A lone cysteine, the only one in the target, sits in a loop at the site these antibody Fv designs address. The target is a phage-like protein, and beside that mostly polar loop its strands present a patch of hydrophobic side chains.

Target sequence: MKAHVSSREYQDNGNKRIYTLTDGSVVIEYPNLPGKSRFNFFNHCGNTVHKNQQRVAMKQAVEHHKKQWKVKP

Starting design: VH: EVQLVQSGAEVKKPGSSVKVSCKASGGTFSISEFSWVRQAPGQGLEWMGVIFLSSGFTNYAQKFQGRVTITADESTSTAYMELSSLRSEDTAVYYCARWQYDDDSDSAVLYWGQGTLVTVSS VL: NFMLTQPHSVSESPGKTVTISCTRSSGSIRTPNVQWYQQRPGSAPTTVIYDNNNRPSGVPDRFSGSIDSSSNSASLTISGLKTEDEADYYCQSKDKPELAEVFGGGTKLTVL

Folding the sequences together gives this model.
């Protein structure tokens, strides 16, 4: 039912993390950027996700993945 | 109705900077994405960069990294593109382009400003 | 990074149908989606197709878009050609990992 992280890719010496979810959506994290700039959310069509409920769900999937696989905050 | 009105044409000398404005109306400004795209005379469209207003994040094409700065001012509903260290090959029409999202879906349509001619000559 | 390749020019008579191709060099044409822009001489581009096959309001239904996984390409089809369709046409897709946009080289459509 809920999408999970299916893969993770690091770029820019770990300063850019790309999480692909099982529904084809993507979260891009810049761990060194604060606040709203840290996470960027895209649906399977490649468009930005603007709905807050969906952004929260996608962020939760990434945070669960980080805990499960001990990914640095 | 989404509308984008850009600042007027400019003539600049090599080594100077230009800042083009793009005033937006219609739709919700704070969730917009603004791309800047240029077109040299007789040439195709060349993407320069984007600002994501929901996050404030910017990203630039490698070719322009270090010379381009894209900003926005929510209070005036205006996006800006500044290109520094101008050369003659920077002579082009500069377009702002706004991704307008549908409130009921994740679909987005790109709307274009009228373009701003920047001429770089000695 | 990938490229989108279009024919340099196409031509066809009024009333006929033309198809403009857009071939993706690497990765799948299916994701992210493809947009098509029309640019008449001296004018800014306008969107005629978004998300592979959708028309913005005001774009006539004689404009259609499709994708073909076997050739890894997208197509813009214009039926019932009119002289006002004479323009340059660009395909575009987002590069999700790079947070970038990729434009095809453009196709000049001549209506003879």
């Amino acid at each position: 039912m809920k999408a999970h992280v299916s893969s993770r890719e690091y770029q820019d010496n770990g300063n850019k993390r790309i999480y692909t979810l099982t529904d084809g959506s993507v979260v891009i994290e810049y761990p060194n950027l604060p606040g709203k700039s840290r996470f960027n959310f895209f649906n399977h069509c490649g468009n930005t996700v603007h709905k807050n409920q969906q952004r929260v769900a996608m962020k939760q999937a990434v945070e669960h993945h980080k805990k499960q696989w001990k990914v640095k905050p | 109705e989404v509308q984008l009105v850009q600042s007027g044409a400019e003539v600049k000398k090599p080594g100077s900077s230009v800042k083009v404005s793009c005033k937006a109306s219609g739709g919700t400004f704070s969730i917009s994405e603004f791309s800047w795209v240029r077109q040299a005379p007789g040439q195709g469209l060349e993407w320069m960069g984007v600002i994501f207003l929901s996050s404030g994040f910017t990203n630039y094409a490698q070719k322009f990294q270090g010379r381009v700065t894209i900003t926005a001012d929510e209070s005036t509903s205006t996006a800006y593109m500044e290109l520094s260290s101008l050369r003659s090959e920077d002579t082009a029409v500069y377009y702002c382009a706004r991704w307008q999202y549908d409130d009921d879906s994740d679909s987005a349509v790109l709307y274009w400003g009228q373009g701003t001619l920047v001429t770089v000559s000695s | 990074n990938f490229m989108l390749t279009q024919p340099h020019s196409v031509s066809e008579s009024p009333g006929k149908t033309v198809t403009i191709s857009c071939t993706r060099s690497s990765g799948s044409i299916r994701t992210p989606n493809v947009q098509w822009y029309q640019q008449r001489p001296g004018s800014a581009p306008t969107t005629v197709i978004y998300d592979n096959n959708n028309r913005p309001s005001g774009v006539p239904d004689r404009f259609s878009g499709s994708i073909d996984s076997s050739s890894n390409s997208a197509s813009l089809t214009i039926s019932g050609l009119k002289t006002e369709d004479e323009a340059d046409y660009y395909c575009q897709s987002k590069d999700k990992p790079e947070l970038a946009e990729v434009f095809g080289g453009g196709t000049k459509l001549t209506v003879l």

Every structure and outcome here comes from computation, and none from a binding experiment. Binder residues carry VH or VL, and residues without a prefix belong to the target. Numbering runs sequentially along each chain and follows no antibody scheme.

## Step 1: VH 54 and VL 33

VH S54→Y with VL N33→L gives lower predicted affinity than the starting design. Both mutations replace small polar side chains with larger, more hydrophobic ones, in CDR-H2 and CDR-L1 respectively. Neither design settles into a reliable position on the target, so no contacts explain the drop. The start remains the best design so far.

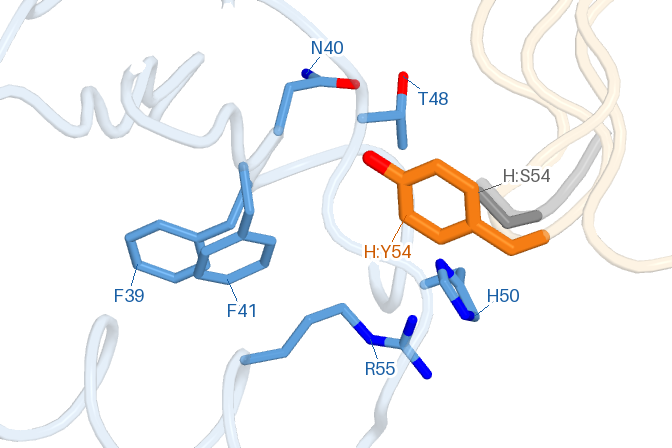
VH S54→Y near target N40, T48, H50 and R55, with the old side chain in gray, the new one in orange and target residues in blue. The close-ups each come from a single predicted structure, whose polar contacts are dashed; the text goes by what most predictions agree on, which may be fewer bonds.

## Step 2: VH 57 and 106

With VH F57→M and VH D106→G, predicted affinity is about the same. In this variant VH M57 in CDR-H2 rests against Y30, and VH G106 in CDR-H3 makes backbone hydrogen bonds to N43 and N47. The start offers no trustworthy contacts for comparison, and neither mutation is kept.

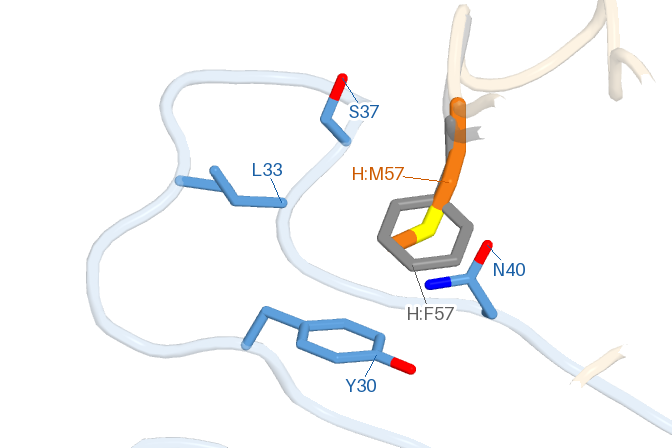
VH F57→M beside target Y30, L33, S37 and N40.

## Step 3: VH 52 and 57

Predicted affinity is lower when VH F52→D is combined with VH F57→R. Two aromatic side chains in CDR-H2 become charged. Losing hydrophobic surface may be the cost, but the binder's placement is uncertain both before and after, and the two effects cannot be separated. The start stands.

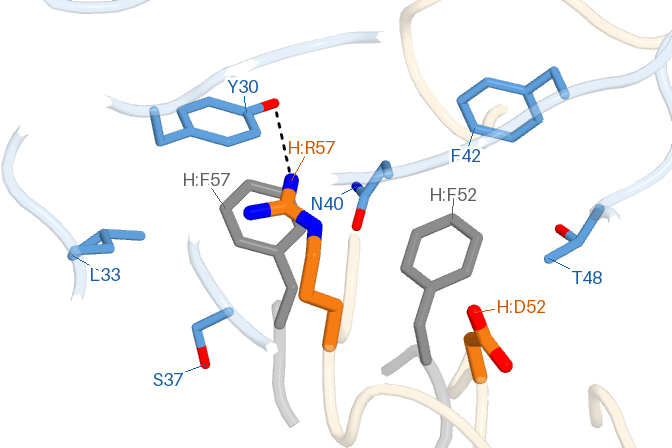
VH F52→D and VH F57→R, with target Y30, L33, F42 and T48.

## Step 4: VH 54 and VL 96

VH S54→L with VL K96→V gives far higher predicted affinity. The Fv now has a defined position: VH L54 in CDR-H2 lies against H50 and R55, while VL V96 in CDR-L3 meets V26, F42 and G46.

Valine plausibly suits this nonpolar patch better than lysine, whose charge is costly to bury. Leucine can cover a histidine ring and the aliphatic part of an arginine. Neither mutation is tested alone, so the credit belongs to the pair, and both carry forward.

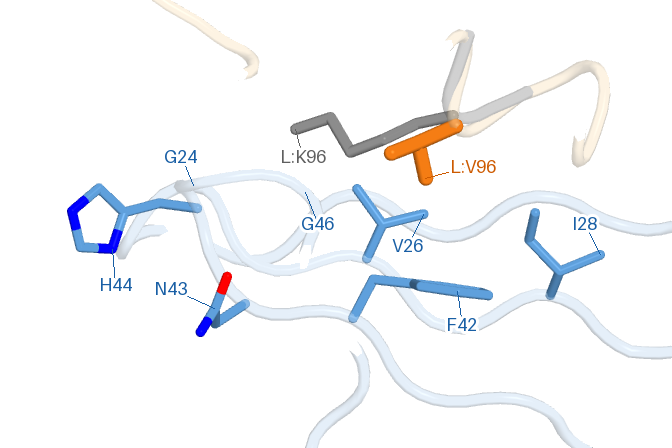
VL K96→V among target V26, I28, F42 and G46.

## Step 5: VH 55 and 101

Adding VH S55→Q and VH Y101→T lowers predicted affinity. VH Q55 keeps the main-chain bond with S37 but only leans on N40, where the serine makes a hydrogen bond. In CDR-H3, VH T101 still touches H50 but lacks the tyrosine's contact with N47 and its packing and hydrogen bonds at T48.

Elsewhere, VH D106 gains bonds to N43 and H44, and VL N33 loses its main-chain bond with C45. Either mutation could be responsible for the decline, and both are dropped.

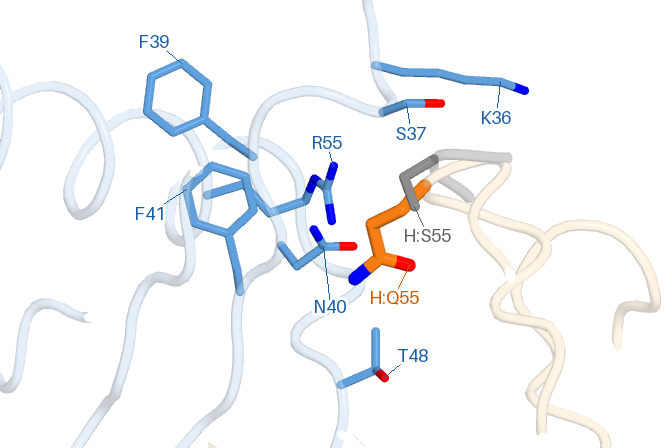
VH S55→Q with target K36, S37, F39 and N40.

## Step 6: VH 54 and VL 99

VH L54→N and VL L99→E together leave predicted affinity roughly level. The asparagine gives up the leucine's packing against H50 and R55 and only grazes its surroundings. VL E99 in CDR-L3 keeps the contacts with I28, Y30 and F42 and adds hydrogen bonds to Y30 and N40. A loss at one position may offset a gain at the other, or both may matter little. The two leucines stay.

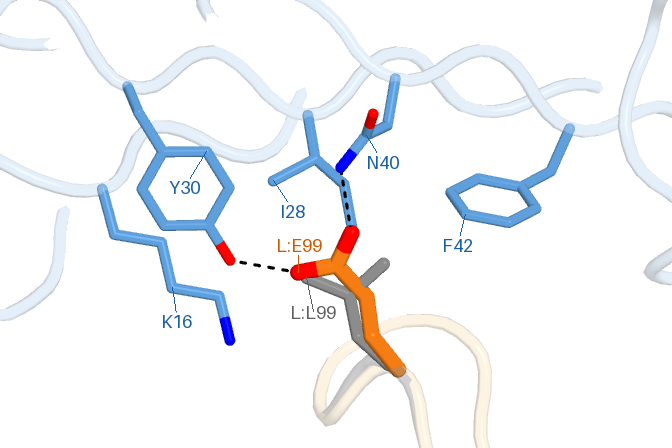
VL L99→E beside target I28, Y30, N40 and F42.

## Step 7: VH 105 and 106

The CDR-H3 pair VH S105→V and VH D106→T comes out lower in predicted affinity. VH 105 only brushes H50 with either side chain. VH T106 keeps the backbone bond to N47 and adds one to N43, but loses the aspartate's packing against N43. VH Y101 also slips off H50, and the bond between VH S55 and S37 changes form. The lost packing may outweigh the added bond. Neither mutation is retained.

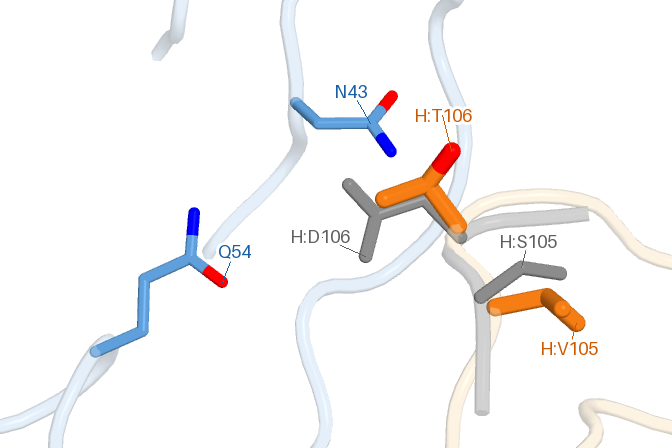
VH S105→V and VH D106→T, with target N43 and Q54.

## Step 8: VH 33

VH E33→D, on its own, yields higher predicted affinity. This CDR-H1 residue hydrogen bonds to T48 in both forms, so the same acidic group does the job on a side chain shorter by one carbon.

Around it, VH D103 gains a backbone bond to K51, VH D106 gains one to N43, and VH A108 comes against N47, although VH Y101 loses its bond to the T48 backbone. The shorter reach may let CDR-H3 fit the target loop more closely. VH D33 joins the best design so far.

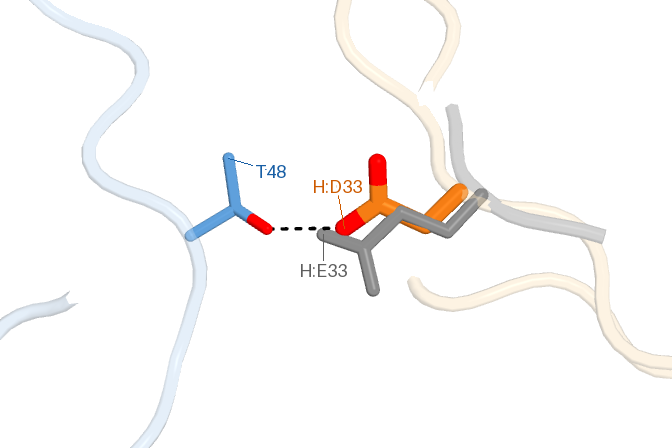
VH E33→D next to target T48.

## Step 9: VL 33 and 56

Predicted affinity holds steady with VL N33→S and VL P56→S. VL S33 preserves the main-chain bond with C45 but not the asparagine's packing there, and VL K94 picks up contact with G46. VL 56, in CDR-L2, has no lasting contact with the target as either residue. This pair is not adopted.

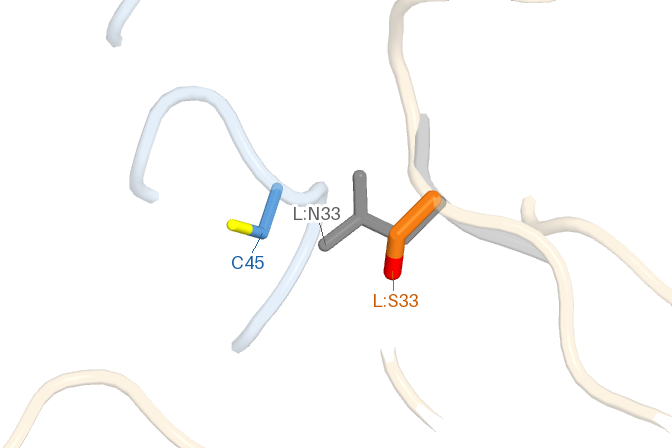
VL N33→S next to target C45.

## Step 10: VL 33

VL N33→S alone also makes no clear difference to predicted affinity. Here the serine keeps both the main-chain bond and the packing at C45, and adds a hydrogen bond to that residue's backbone. VL K94 again meets G46, while VH Y101 loses a bond to T48. Either small polar residue appears to suit the position, and the best design so far is unchanged.

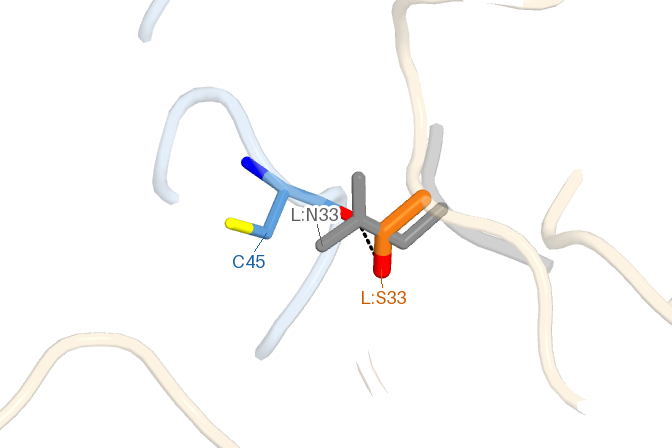
VL N33→S as a single mutation, with target C45.

## Step 11: VH 101 and VL 33

Combining VH Y101→P with VL N33→S brings higher predicted affinity. The proline keeps contact with H50 and gives up the tyrosine's contacts with N47 and T48. VL S33 bonds to the C45 backbone, and VH D106 now rests against H44 and hydrogen bonds to it.

Since the serine alone is neutral in step 10, the proline is the likely source of the gain, at least in this pairing. Threonine in step 5 shows the same H50 and H44 contacts in a variant that fares worse, though it comes with another mutation. Proline's restricted backbone may help by holding CDR-H3 in a suitable shape. Both mutations carry forward.

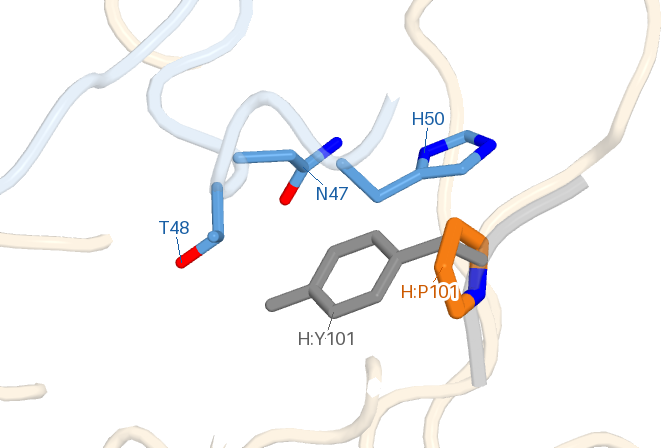
VH Y101→P with target N47, T48 and H50.

## Step 12: VH 57

After VH F57→Q, predicted affinity is essentially unchanged. The phenylalanine lies against Y30 and L33, whereas the glutamine keeps Y30 and trades L33 for a hydrogen bond to the S37 backbone. VL E98 gains a bond to Q11 as VL L99 loses touch with Y30. Polar contacts seem to make up for the lost packing. VH F57 stays.

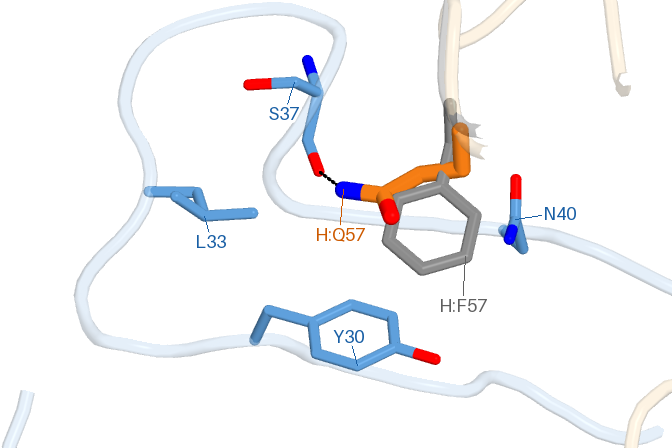
VH F57→Q near target Y30, L33, S37 and N40.

## Step 13: VL 97

VL P97→D leaves predicted affinity about where it is. The backbone bond from this CDR-L3 position to K16 survives. The aspartate adds contact with I18, and VH F57 reaches N40, but the new negative charge sits close to E9. Repulsion may cancel the extra contact, and the proline is kept.

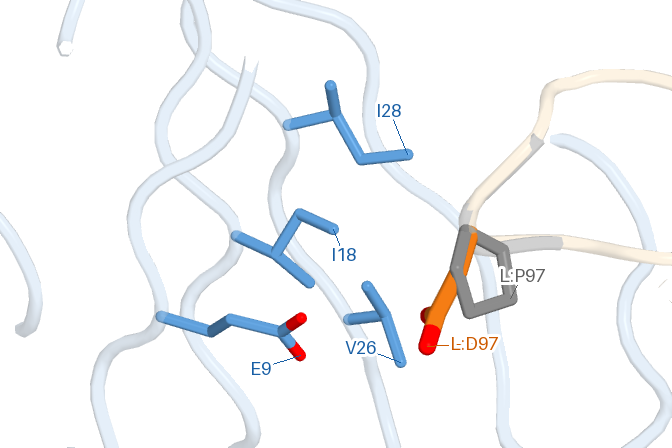
VL P97→D among target E9, I18, V26 and I28.

## Step 14: VH 31

There is no appreciable shift in predicted affinity with VH I31→T. Both side chains are beta-branched, and both rest against H50 from CDR-H1. The smaller, more polar threonine apparently supplies enough of the same surface. The best design so far keeps VH I31.

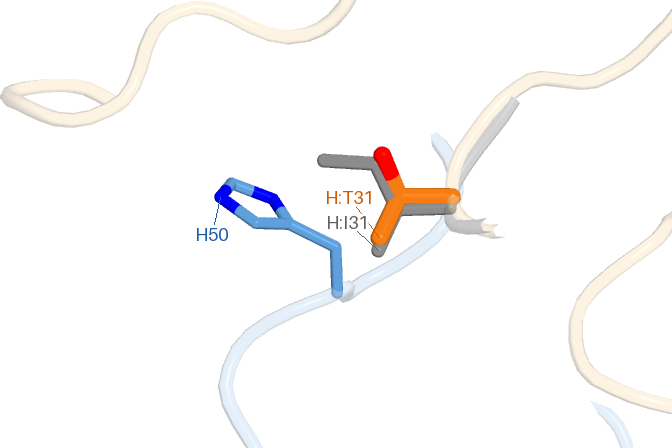
VH I31→T beside target H50.

## Step 15: VL 51

VL D51→I roughly matches the best design so far in predicted affinity. The CDR-L2 aspartate hardly reaches C45, while the isoleucine makes real contact with it. At the same time VH D106 loses its packing and hydrogen bond at H44, which may offset that gain. The mutation is set aside.

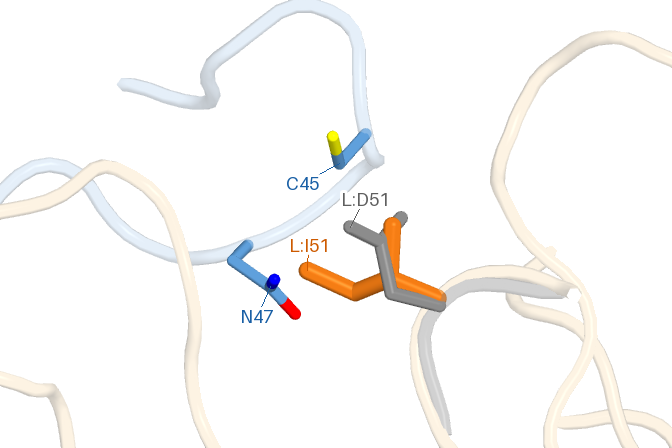
VL D51→I with target C45 and N47.

## Step 16: VH 33 and 54

VH D33→E with VH L54→T results in lower predicted affinity. The glutamate makes more contact with T48 than the aspartate does, and the threonine touches T48 in place of H50 and R55. VL S33 loses its main-chain bond with C45, although VH F57 and VH D106 gain contacts with N40 and C45 respectively.

The result agrees with the preference for aspartate in step 8, so extra contact at T48 need not mean a better fit. The threonine's share is unresolved, and neither mutation is kept.

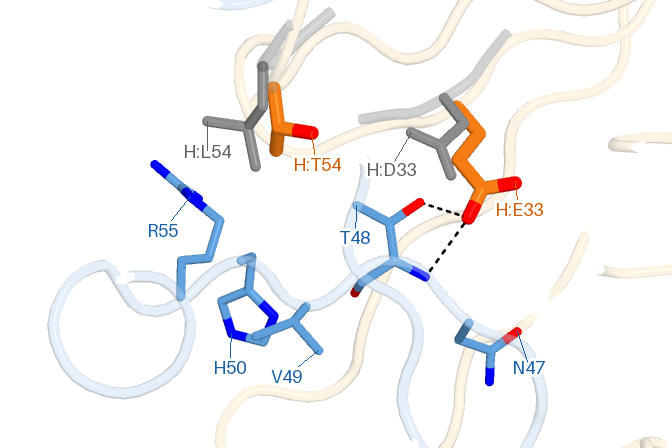
VH D33→E and VH L54→T, with target N47, T48, H50 and R55.

## The best design and what the target favors

The best design overall is the one from step 11. It carries VH E33→D, VH S54→L, VH Y101→P, VL N33→S and VL K96→V. Its predicted affinity is far higher than that of the start, and its interface is modelled with confidence.

Final design: VH: EVQLVQSGAEVKKPGSSVKVSCKASGGTFSISDFSWVRQAPGQGLEWMGVIFLLSGFTNYAQKFQGRVTITADESTSTAYMELSSLRSEDTAVYYCARWQPDDDSDSAVLYWGQGTLVTVSS VL: NFMLTQPHSVSESPGKTVTISCTRSSGSIRTPSVQWYQQRPGSAPTTVIYDNNNRPSGVPDRFSGSIDSSSNSASLTISGLKTEDEADYYCQSKDVPELAEVFGGGTKLTVL

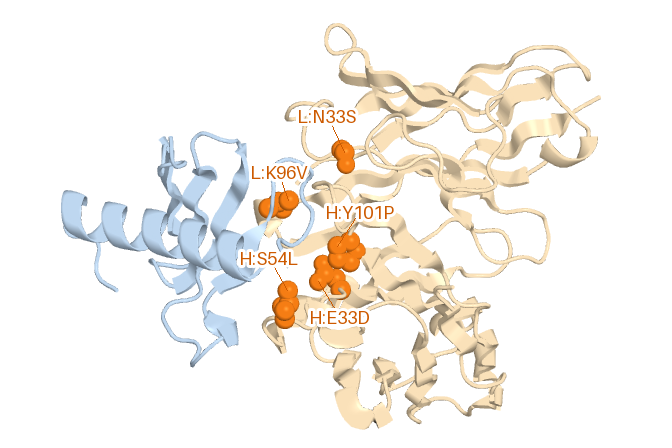
The whole final complex, with the target in pale blue, the binder in pale orange and side chains that differ from the start as orange spheres.

On the target's strands, the predictions favor hydrophobic cover. VL V96 lies over V26 and F42, VL L99 over I28, Y30 and F42, and VH F52 against F42. VH F57 meets Y30 and L33, and glutamine does about as well there. At H50 and R55 the favored design uses VH L54, whose benefit is seen only together with VL V96. Next to it, the small VH S55 bonds to N40.

Along the loop from N43 to K51, the predictions favor compact side chains and backbone hydrogen bonds. The short acid VH D33 serves T48, and VH P101 sits at H50 along with isoleucine or threonine at VH 31. VH D103 engages K51, and VH D106 engages N43, H44 and N47. Serine or asparagine at VL 33 pairs with the C45 backbone, while VL K94 bonds to G46 and N47.

The clearest thing to avoid is the longer glutamate at VH 33. With less certainty, because the mutations come in pairs, the predictions also disfavor lysine at VL 96, charges at VH 52 and 57 together, tyrosine at VH 54 with leucine at VL 33, glutamine at VH 55 with threonine at VH 101, and beta-branched residues at both VH 105 and 106. Added contacts at VL 51 and VL 97 bring no predicted gain, so each new contact is best weighed against what changes around it.